# Side-chain replacements in an antibody Fv against an HTH arsR-type domain-containing protein

The target is an HTH arsR-type domain-containing protein from Bacteria candidate phyla.

Target sequence: MDIKNVKTLERVFKGVGNHNRIRILLLISEKPAITLDEIVKVMKANYYTIAEHVNRLKSAGLIIKKYQGRFVGHSLSPYGEKMVKILKGFIG

Starting Fv, with its heavy (H:) and light (L:) chains each numbered sequentially: VH: EVQLLESGGGLVQPGGSLRLSCAASGFTLDDYDMAWVRQAPGKGLEWVSRITMGSGLIHYADSVKGRFTISRDNSKNTLYLQMNSLRAEDTAVYYCAGHRLSLYYSGDSYVFNHKFHWGQGTLVTVSS VL: DIQMTQSPSSLSASVGDRVTITCRASQSISSYLAWYQQKPGKAPKLLIYKASNLYTGVPSRFSGSGSGTEFSLTISGLQPDDFATYYCQQDESLPSTFGQGTKVEIK

In silico complex, binder last:
Amino acid sequence: MDIKNVKTLERVFKGVGNHNRIRILLLISEKPAITLDEIVKVMKANYYTIAEHVNRLKSAGLIIKKYQGRFVGHSLSPYGEKMVKILKGFIG
Amino acid sequence: EVQLLESGGGLVQPGGSLRLSCAASGFTLDDYDMAWVRQAPGKGLEWVSRITMGSGLIHYADSVKGRFTISRDNSKNTLYLQMNSLRAEDTAVYYCAGHRLSLYYSGDSYVFNHKFHWGQGTLVTVSS
Amino acid sequence: DIQMTQSPSSLSASVGDRVTITCRASQSISSYLAWYQQKPGKAPKLLIYKASNLYTGVPSRFSGSGSGTEFSLTISGLQPDDFATYYCQQDESLPSTFGQGTKVEIK
């Protein structure tokens, strides 16, 4: 295993090391190109809290932006897809 | 009971306009992604337009861009499709469809719930 | 836009048969595919969402599988009520797109 890949894995796993970010990542897997406003509505949570968690998921490389005209949606990256599969394997 | 009921279809000349309505009962439109899907006589289903839950992100099929406008009026719980510059190829049954995604959780557990609804359709005929 | 191609365009089958309908996407749609049943003069009815999840009230003889670009709808033990036209739909990318349909007819 390349040591640079281990540091990448650390960043990816720290990115989901929060129950809200796990829930948001799983929500994004349910509806691709979901917007912040949609996440806030489904999660029934504070906008700024959701925006911070989404940014952390993006910085960890777990989600990508998907543009739909002037609006920004969120979809899983390849790492995000792998992470969702891993998480579903643990929670059954 | 959840229902979607389309209205406003009819016969119109090419170049004309119609406004379709889709009245919802038993749920709030704002909680749903709402879409128009059409079906020309003897043909398959064609997605026309969608307005998302929440912010109301709107998208159109290329075949209708610039001519059709989707909107909703939450106070009337009604979805609309304004159709301008109608062409013969717009002749179809127009369906209103809705999709709700809900997340329920208790502590660390979660459940996603999907609800889907379709109306019965309204016929639009564009002919001279 | 993502093209959805169904196969076959039509098929003839007898009650009790196992039939499989396939749907191919022109690019990966992950698992964001739905299957609908439609009878003449009626609105479509959702059967399967997110590739493999059976919608509420749909008989268990219907099943869906696949991910990425290739998907299948299987009807195990075809019933008289199942003679209809079936459509797949991707909702991974806008605009959402449907396959051209597969008509299942009685033999």
């Amino acid at each position: 295993m390349d040591i640079k890949n281990v540091k990448t894995l650390e960043r990816v796993f720290k990115g989901v090391g929060n129950h809200n970010r796990i829930r948001i990542l799983l929500l994004i897997s349910e509806k691709p190109a979901i917007t912040l406003d949609e996440i806030v509505k489904v999660m029934k949570a504070n906008y700024y809290t959701i925006a911070e968690h989404v940014n952390r998921l993006k910085s960890a490389g777990l989600i990508i932006k998907k543009y739909q005209g002037r609006f920004v949606g969120h979809s899983l990256s390849p790492y995000g897809e792998k992470m969702v599969k891993i998480l579903k394997g643990f929670i059954g | 009971e959840v229902q979607l009921l389309e209205s406003g279809g009819g016969l119109v000349q090419p170049g004309g306009s119609l406004r379709l309505s889709c009245a919802a009962s038993g749920f709030t439109l704002d909680d749903y992604d709402m879409a128009w899907v059409r079906q020309a006589p003897g043909k398959g289903l064609e997605w026309v337009s969608r307005i998302t839950m929440g912010s109301g992100l709107i998208h159109y099929a290329d075949s209708v861009k610039g001519r059709f406008t989707i909107s909703r009026d939450n106070s009337k719980n009604t979805l609309y499709l304004q159709m301008n510059s109608l062409r013969a190829e717009d002749t179809a049954v127009y369906y209103c469809a809705g999709h709700r995604l809900s997340l329920y959780y208790s502590g660390d557990s979660y459940v996603f719930n999907h609800k889907f609804h379709w109306g019965q359709g309204t016929l639009v005929t564009v002919s001279s | 836009d993502i093209q959805m191609t169904q196969s076959p365009s039509s098929l003839s089958a007898s009650v009790g048969d196992r039939v499989t309908i396939t749907c191919r996407a022109s690019q990966s749609i992950s698992s964001y595919l739905a299957w609908y049943q439609q009878k003449p003069g009626k609105a479509p009815k959702l059967l399967i969402y997110k590739a493999s999840n059976l919608y509420t009230g749909v008989p268990s003889r219907f099943s869906g599988s696949g991910s990425g670009t290739e998907f299948s709808l299987t009807i195990s033990g075809l019933q008289p009520d199942d003679f209809a036209t079936y459509y797949c739909q991707q909702d991974e990318s806008l605009p959402s797109t449907f396959g051209q349909g597969t008509k299942v007819e009685i033999k």

All structures and binding effects here are predictions from computer models, not measurements.

## H:M53I, H:V111S, H:H114K and H:K115S

The predicted annotation for these replacements is strongly affinity-reducing. In the starting design, H:Met53 rests against target Glu38 and Lys41, H:His114 hydrogen-bonds to target Glu30, and H:Val111 and H:Lys115 make no lasting contact. The mutant has no reliable binding geometry, so the cause cannot be traced. The starting design remains the incumbent, the best so far.

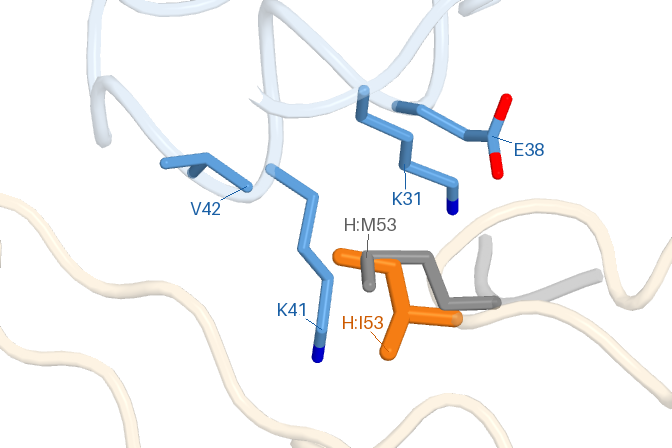
H:M53I is shown near target Glu38 and Lys41, with the old side chain gray, the new one orange and target residues blue. Here and below, any dashes link polar atoms that lie close in one sampled model; the text goes by what most predictions agree on, which may be fewer bonds.

## H:L57V, H:L101F, H:L103I and L:Y32W

Adding these replacements should make binding much weaker. In the incumbent, H:Leu57 lies against target Gln68 and Phe71, H:Leu101 against Leu27 and Glu30, and L:Tyr32 against Ser29 and Pro32, while H:Leu103 only grazes the target. The model cannot place the mutant convincingly. Hydrophobic character is broadly preserved, so altered shape may be responsible.

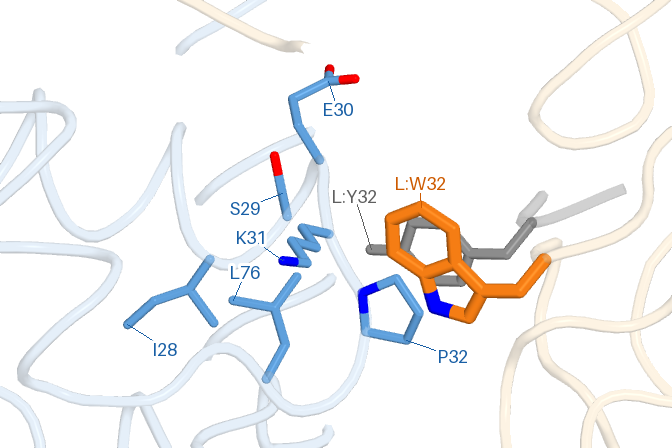
L:Y32W is shown beside target Ser29, Glu30 and Pro32.

## L:S93E

From what the model says, L:S93E likely diminishes binding greatly. L:Ser93, in CDR-L3, hydrogen-bonds to target Lys66, which already forms a salt bridge with L:Glu92. A second glutamate looks complementary to that lysine, yet no dependable complex emerges. The contacts do not explain this result.

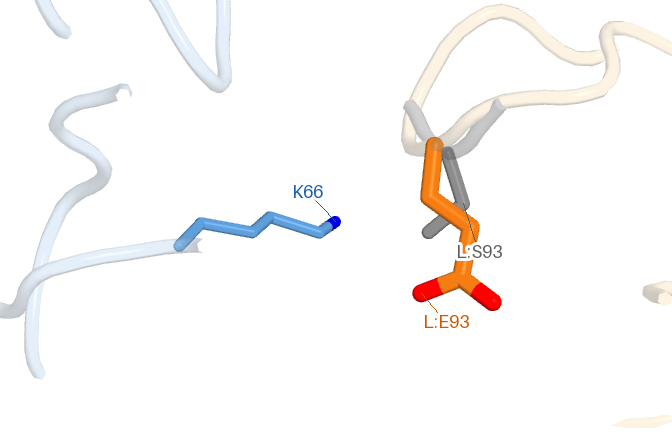
L:S93E is laid onto the incumbent's pose beside target Lys66.

## H:Y110W, H:F112W, L:Y32R and L:K50R

With these replacements, the binder is predicted to grip the target far worse. In the incumbent, H:Tyr110 covers target Leu26 and Ile91, and H:Phe112 covers Leu26, Leu27 and Glu30. L:Tyr32 hydrogen-bonds to the target's Ser29 backbone, and L:Lys50 pairs with Glu30. Crowding along this helix is plausible, but the mutant's placement is too uncertain to tell.

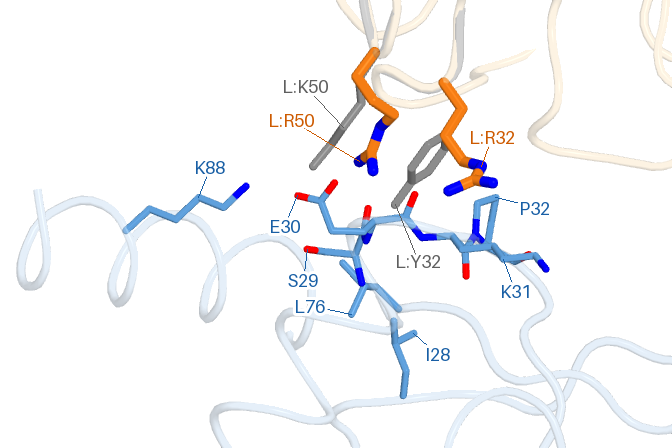
L:Y32R and L:K50R are laid onto the incumbent's pose near target Ser29, Glu30 and Lys88.

## H:S55H, H:Y110W, H:H114R and L:E92K

The model annotates this set as affinity-enhancing. H:Ser55, in CDR-H2, only brushes target Asp37, whereas histidine packs against it and forms a hydrogen bond. In CDR-H3, H:Arg114 replaces histidine's hydrogen bond to target Glu30 with a salt bridge and a bond to its backbone. H:Trp110 leans on target Arg23 instead of Leu26 and Ile91, and H:His59 gains a hydrogen bond to target Gln68.

There are losses too. L:Lys92 and L:Ser93 no longer bond to target Lys66, H:Tyr105 leaves Arg23, and L:Lys50 stops packing against Glu30, though their salt bridge remains. Better pairing with the target's acidic residues may outweigh these losses, but no replacement can be credited alone. All four carry forward in the new incumbent.

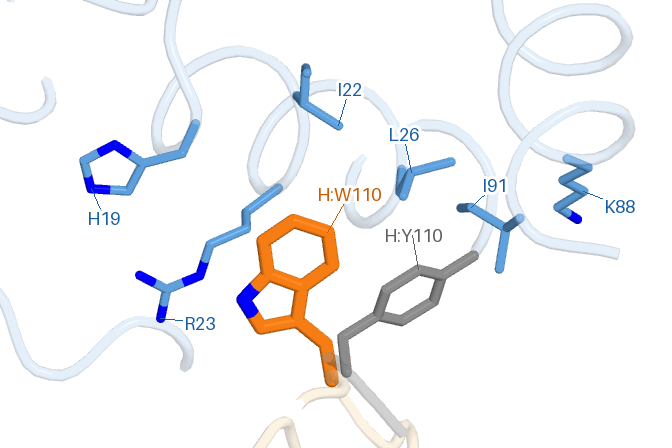
H:Y110W is shown near target Arg23, Leu26 and Ile91.

## H:G54F, H:S102V, H:R114K and L:Y32F

Introducing these replacements should weaken binding substantially. H:Gly54 and H:Ser102 skim target Lys41 and Val42, respectively, and may have little room to grow. Lysine lacks the guanidinium group of H:Arg114, which engages target Glu30, and phenylalanine lacks the hydroxyl of L:Tyr32. Any of these could matter, since the model settles on no clear complex.

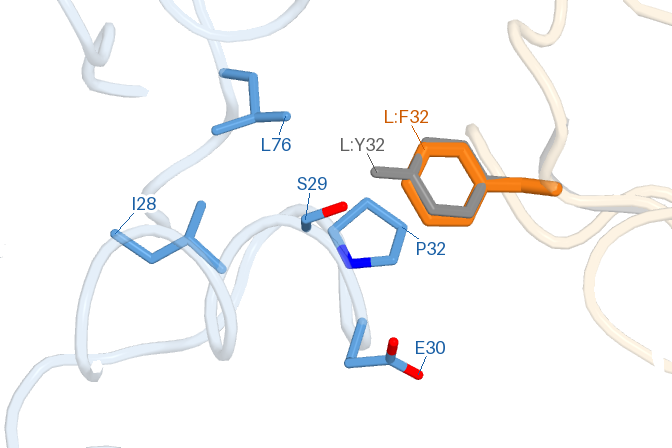
L:Y32F is laid onto the incumbent's pose near target Ser29 and Pro32.

## H:L101P

According to the model, H:L101P likely diminishes binding. H:Leu101, in CDR-H3, spans target Leu27 and Glu30, whereas proline reaches only Leu27. H:His55 picks up target Phe71, but H:Leu57 and H:His59 both lose Gln68. Proline's shorter reach and constrained backbone probably spoil the fit.

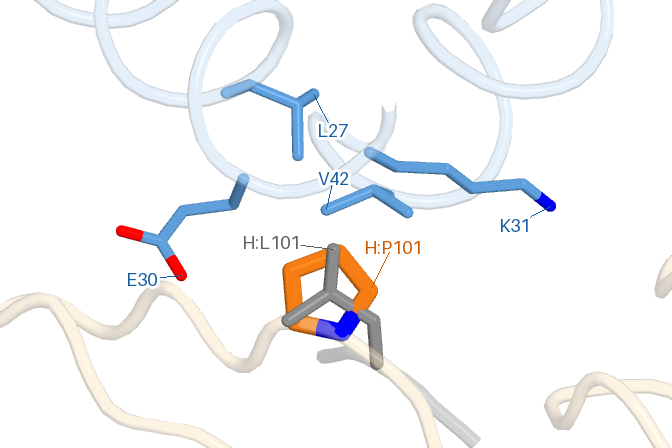
H:L101P is shown beside target Leu27 and Glu30.

## H:L101R

With H:L101R, the binder is expected to hold the target much less well. Arginine might seem a good partner for target Glu30, but the mutant yields no trustworthy arrangement. Together with the proline result, this suggests that the position needs leucine's nonpolar bulk against target Leu27 and the hydrocarbon part of Glu30.

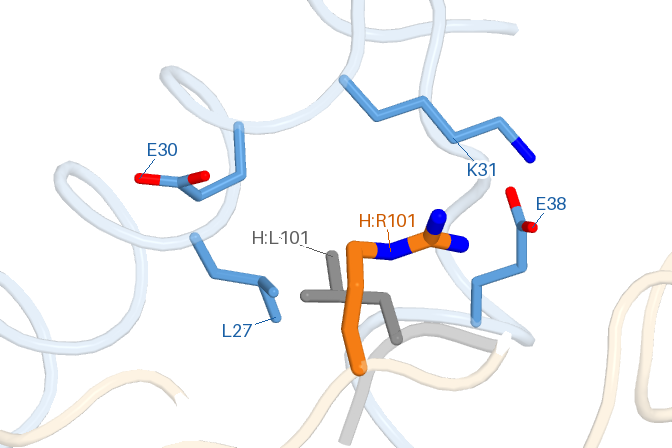
H:L101R is shown among target Leu27, Glu30, Lys31 and Glu38.

## L:L94V

The predicted annotation for L:L94V is affinity-neutral. L:Leu94 touches target Gln68 in the starting design but has no persistent contact in the incumbent, and valine has none either. The bond from H:His59 to Gln68 disappears at little apparent cost. The incumbent keeps leucine.

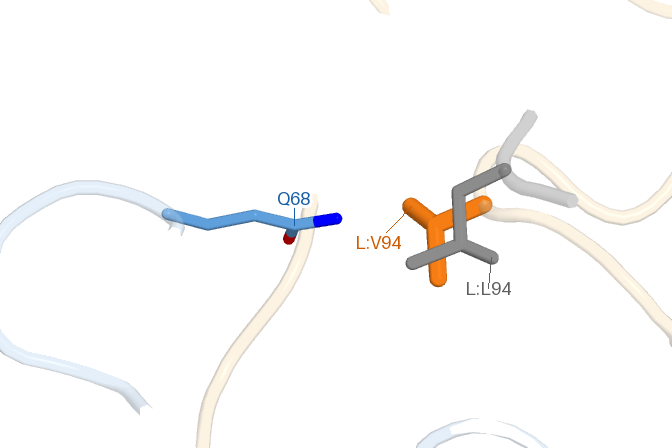
L:L94V is shown with target Gln68.

## H:H55Q, H:L57I, H:L103P and H:R114I

Making these replacements should leave binding far weaker. They alter the residues facing target Asp37 (H:His55) and Gln68 and Phe71 (H:Leu57), and put proline at the lightly engaged H:Leu103. Isoleucine also cannot reproduce the salt bridge from H:Arg114 to target Glu30. With no credible model of the complex, these effects cannot be separated.

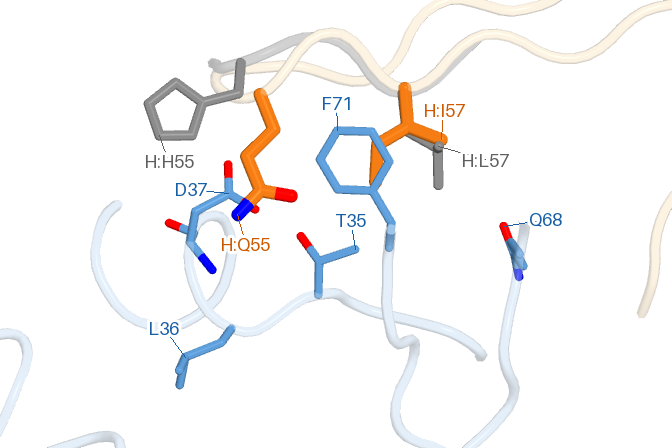
H:L57I and H:H55Q are laid onto the incumbent's pose near target Asp37, Gln68 and Phe71.

## H:F112N

From what the model says, H:F112N likely causes a large loss of binding. The H:Phe112 ring, in CDR-H3, lies across target Leu26, Leu27 and Glu30, and the mutant finds no well-defined position without it. Small, polar asparagine is presumably a poor cover for the leucines. Because the replacement is made alone, it directly implicates this position.

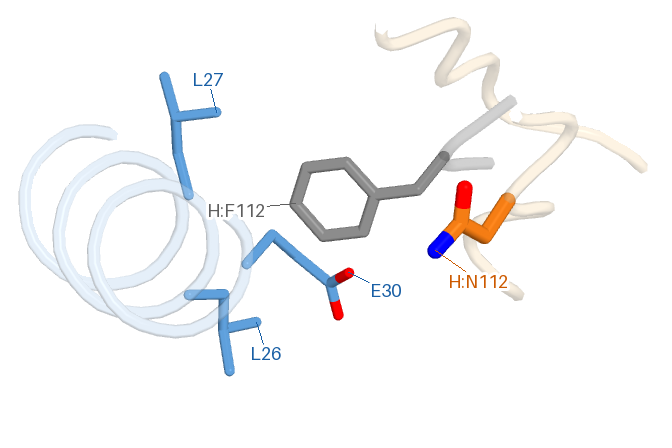
H:F112N is laid onto the incumbent's pose against target Leu26, Leu27 and Glu30.

## H:D33R, H:T52A, H:S102G and H:F112H

With this combination, the modelled grip is far worse. H:Asp33 pairs with target Lys31 but sits near Glu38, so arginine could exchange one repulsion for another. H:Thr52 and H:Ser102 make only glancing contacts, while histidine puts a more polar ring in place of H:Phe112. The mutant's orientation is unresolved, and the loss fits the asparagine result without isolating a cause.

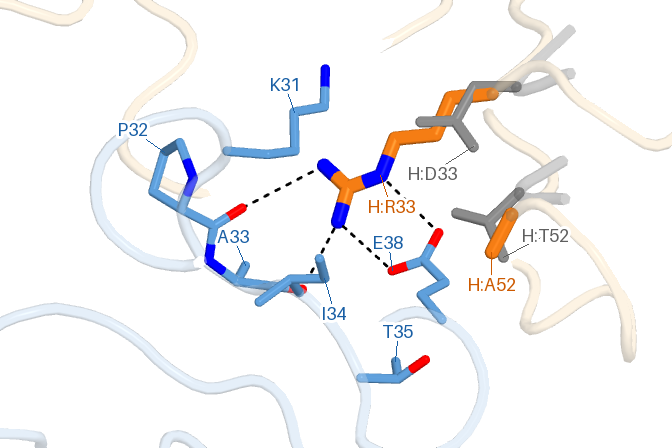
H:D33R and H:T52A are shown near target Lys31, Thr35 and Glu38.

## H:L103I, H:R114L, L:K50E and L:L94I

The model's annotation for these replacements is strongly affinity-reducing. H:Leu103 and L:Leu94 contribute little contact, but H:Arg114 and L:Lys50 both form salt bridges with target Glu30. Neutralizing one and reversing the other probably outweighs any relief of the repulsion between L:Lys50 and target Lys88, although no reliable structure confirms this.

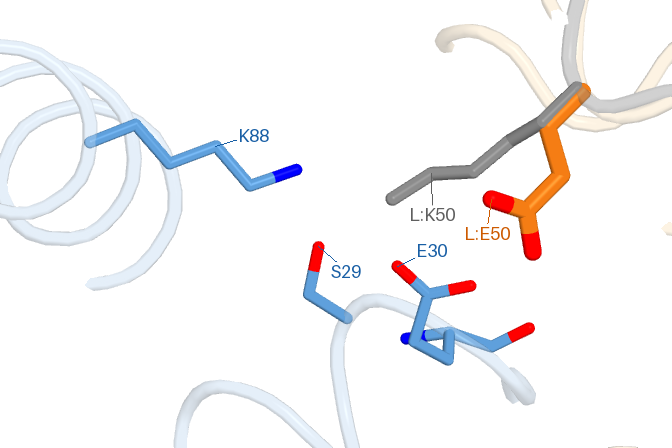
L:K50E is laid onto the incumbent's pose near target Ser29, Glu30 and Lys88.

## H:L57W

Adding H:L57W to the binder should make binding tighter. In CDR-H2, tryptophan keeps leucine's contacts with target Gln68 and Phe71 and extends to Thr35 and Gly73. H:Trp110 also gains contact with target Leu26. The broad indole ring probably suits this patch of strands and adjoining loop, where glycine's lack of a side chain leaves room. The mutant becomes the incumbent.

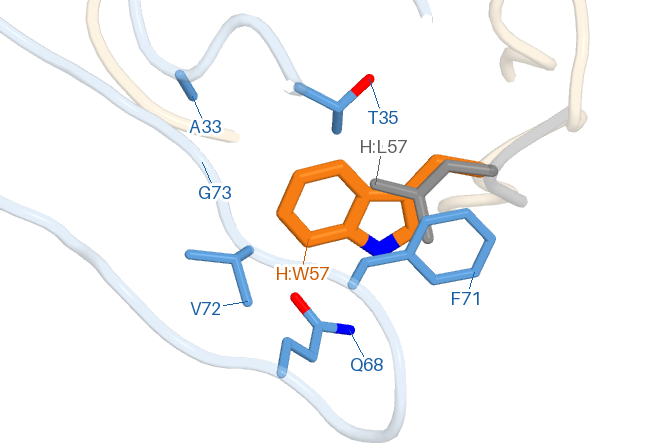
H:L57W is shown against target Thr35, Gln68, Phe71 and Gly73.

## H:D31E, L:S30K, L:Y32W and L:K50S

The model suggests that these replacements likely diminish binding. L:Lys30 turns serine's hydrogen bond with target Glu81 into a salt bridge. L:Trp32 spreads across target Ser29 through Pro32 but loses the bond to the Ser29 backbone. H:Glu31 loses the salt bridge with target Lys41, L:Ser50 gives up lysine's bonds to Ser29 and Glu30, and H:His59 releases Gln68. The added contacts apparently do not repay the lost polar ones, and the incumbent stands.

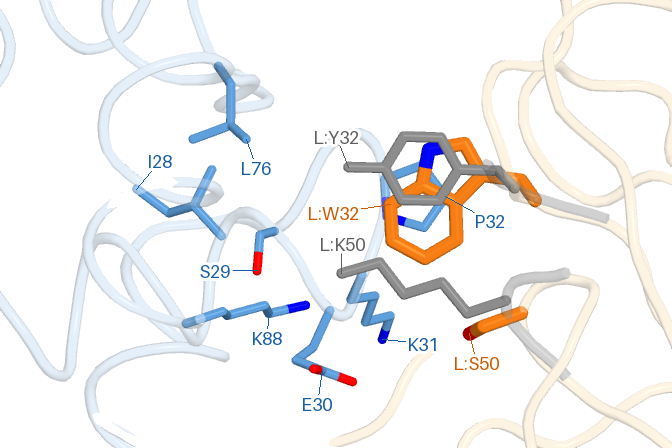
L:Y32W and L:K50S are shown near target Ser29, Glu30, Pro32 and Lys88.

## The final design

The best design carries H:S55H, H:L57W, H:Y110W, H:H114R and L:E92K. It is predicted to bind far better than the start, with moderate confidence in the modelled interface.

Final sequence: VH: EVQLLESGGGLVQPGGSLRLSCAASGFTLDDYDMAWVRQAPGKGLEWVSRITMGHGWIHYADSVKGRFTISRDNSKNTLYLQMNSLRAEDTAVYYCAGHRLSLYYSGDSWVFNRKFHWGQGTLVTVSS VL: DIQMTQSPSSLSASVGDRVTITCRASQSISSYLAWYQQKPGKAPKLLIYKASNLYTGVPSRFSGSGSGTEFSLTISGLQPDDFATYYCQQDKSLPSTFGQGTKVEIK

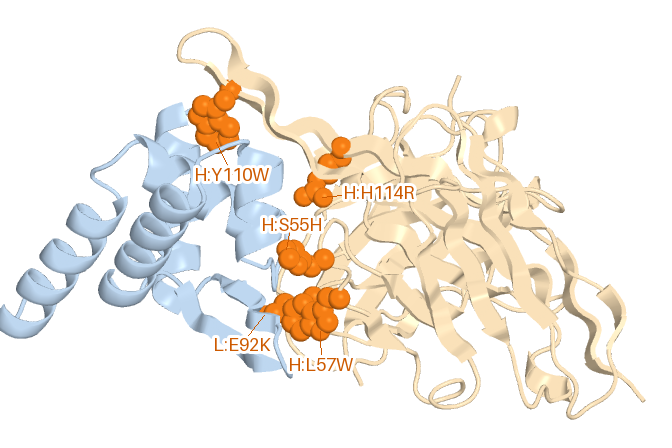
The final complex shows the target in pale blue, the binder in pale orange and the side chains that differ from the start as orange spheres.

## What this target wants from a binder

The predictions favor nonpolar cover for the helix bearing target Leu26 and Leu27, supplied by H:Leu101 and H:Phe112, and a broad aromatic, H:Trp57, over target Thr35, Gln68, Phe71 and Gly73. Single replacements support each of these positions.

They also favor positive charges around target Glu30, from H:Arg114 and L:Lys50, and hydrogen-bonding rings, with H:His55 at target Asp37 and L:Tyr32 at Ser29. This evidence is less direct because those positions change only in groups. The best design also has H:Trp110 against target Arg23 and Leu26, H:Asp30 and H:Asp31 paired with Lys41, and H:Asp33 paired with Lys31.

The predictions argue against proline or arginine in place of H:Leu101, polar substitutes for H:Phe112, and removing the positive charges beside target Glu30. Glutamate in place of L:Ser93 also fares poorly in the starting design, so a nearby opposite charge is not reason enough for a replacement.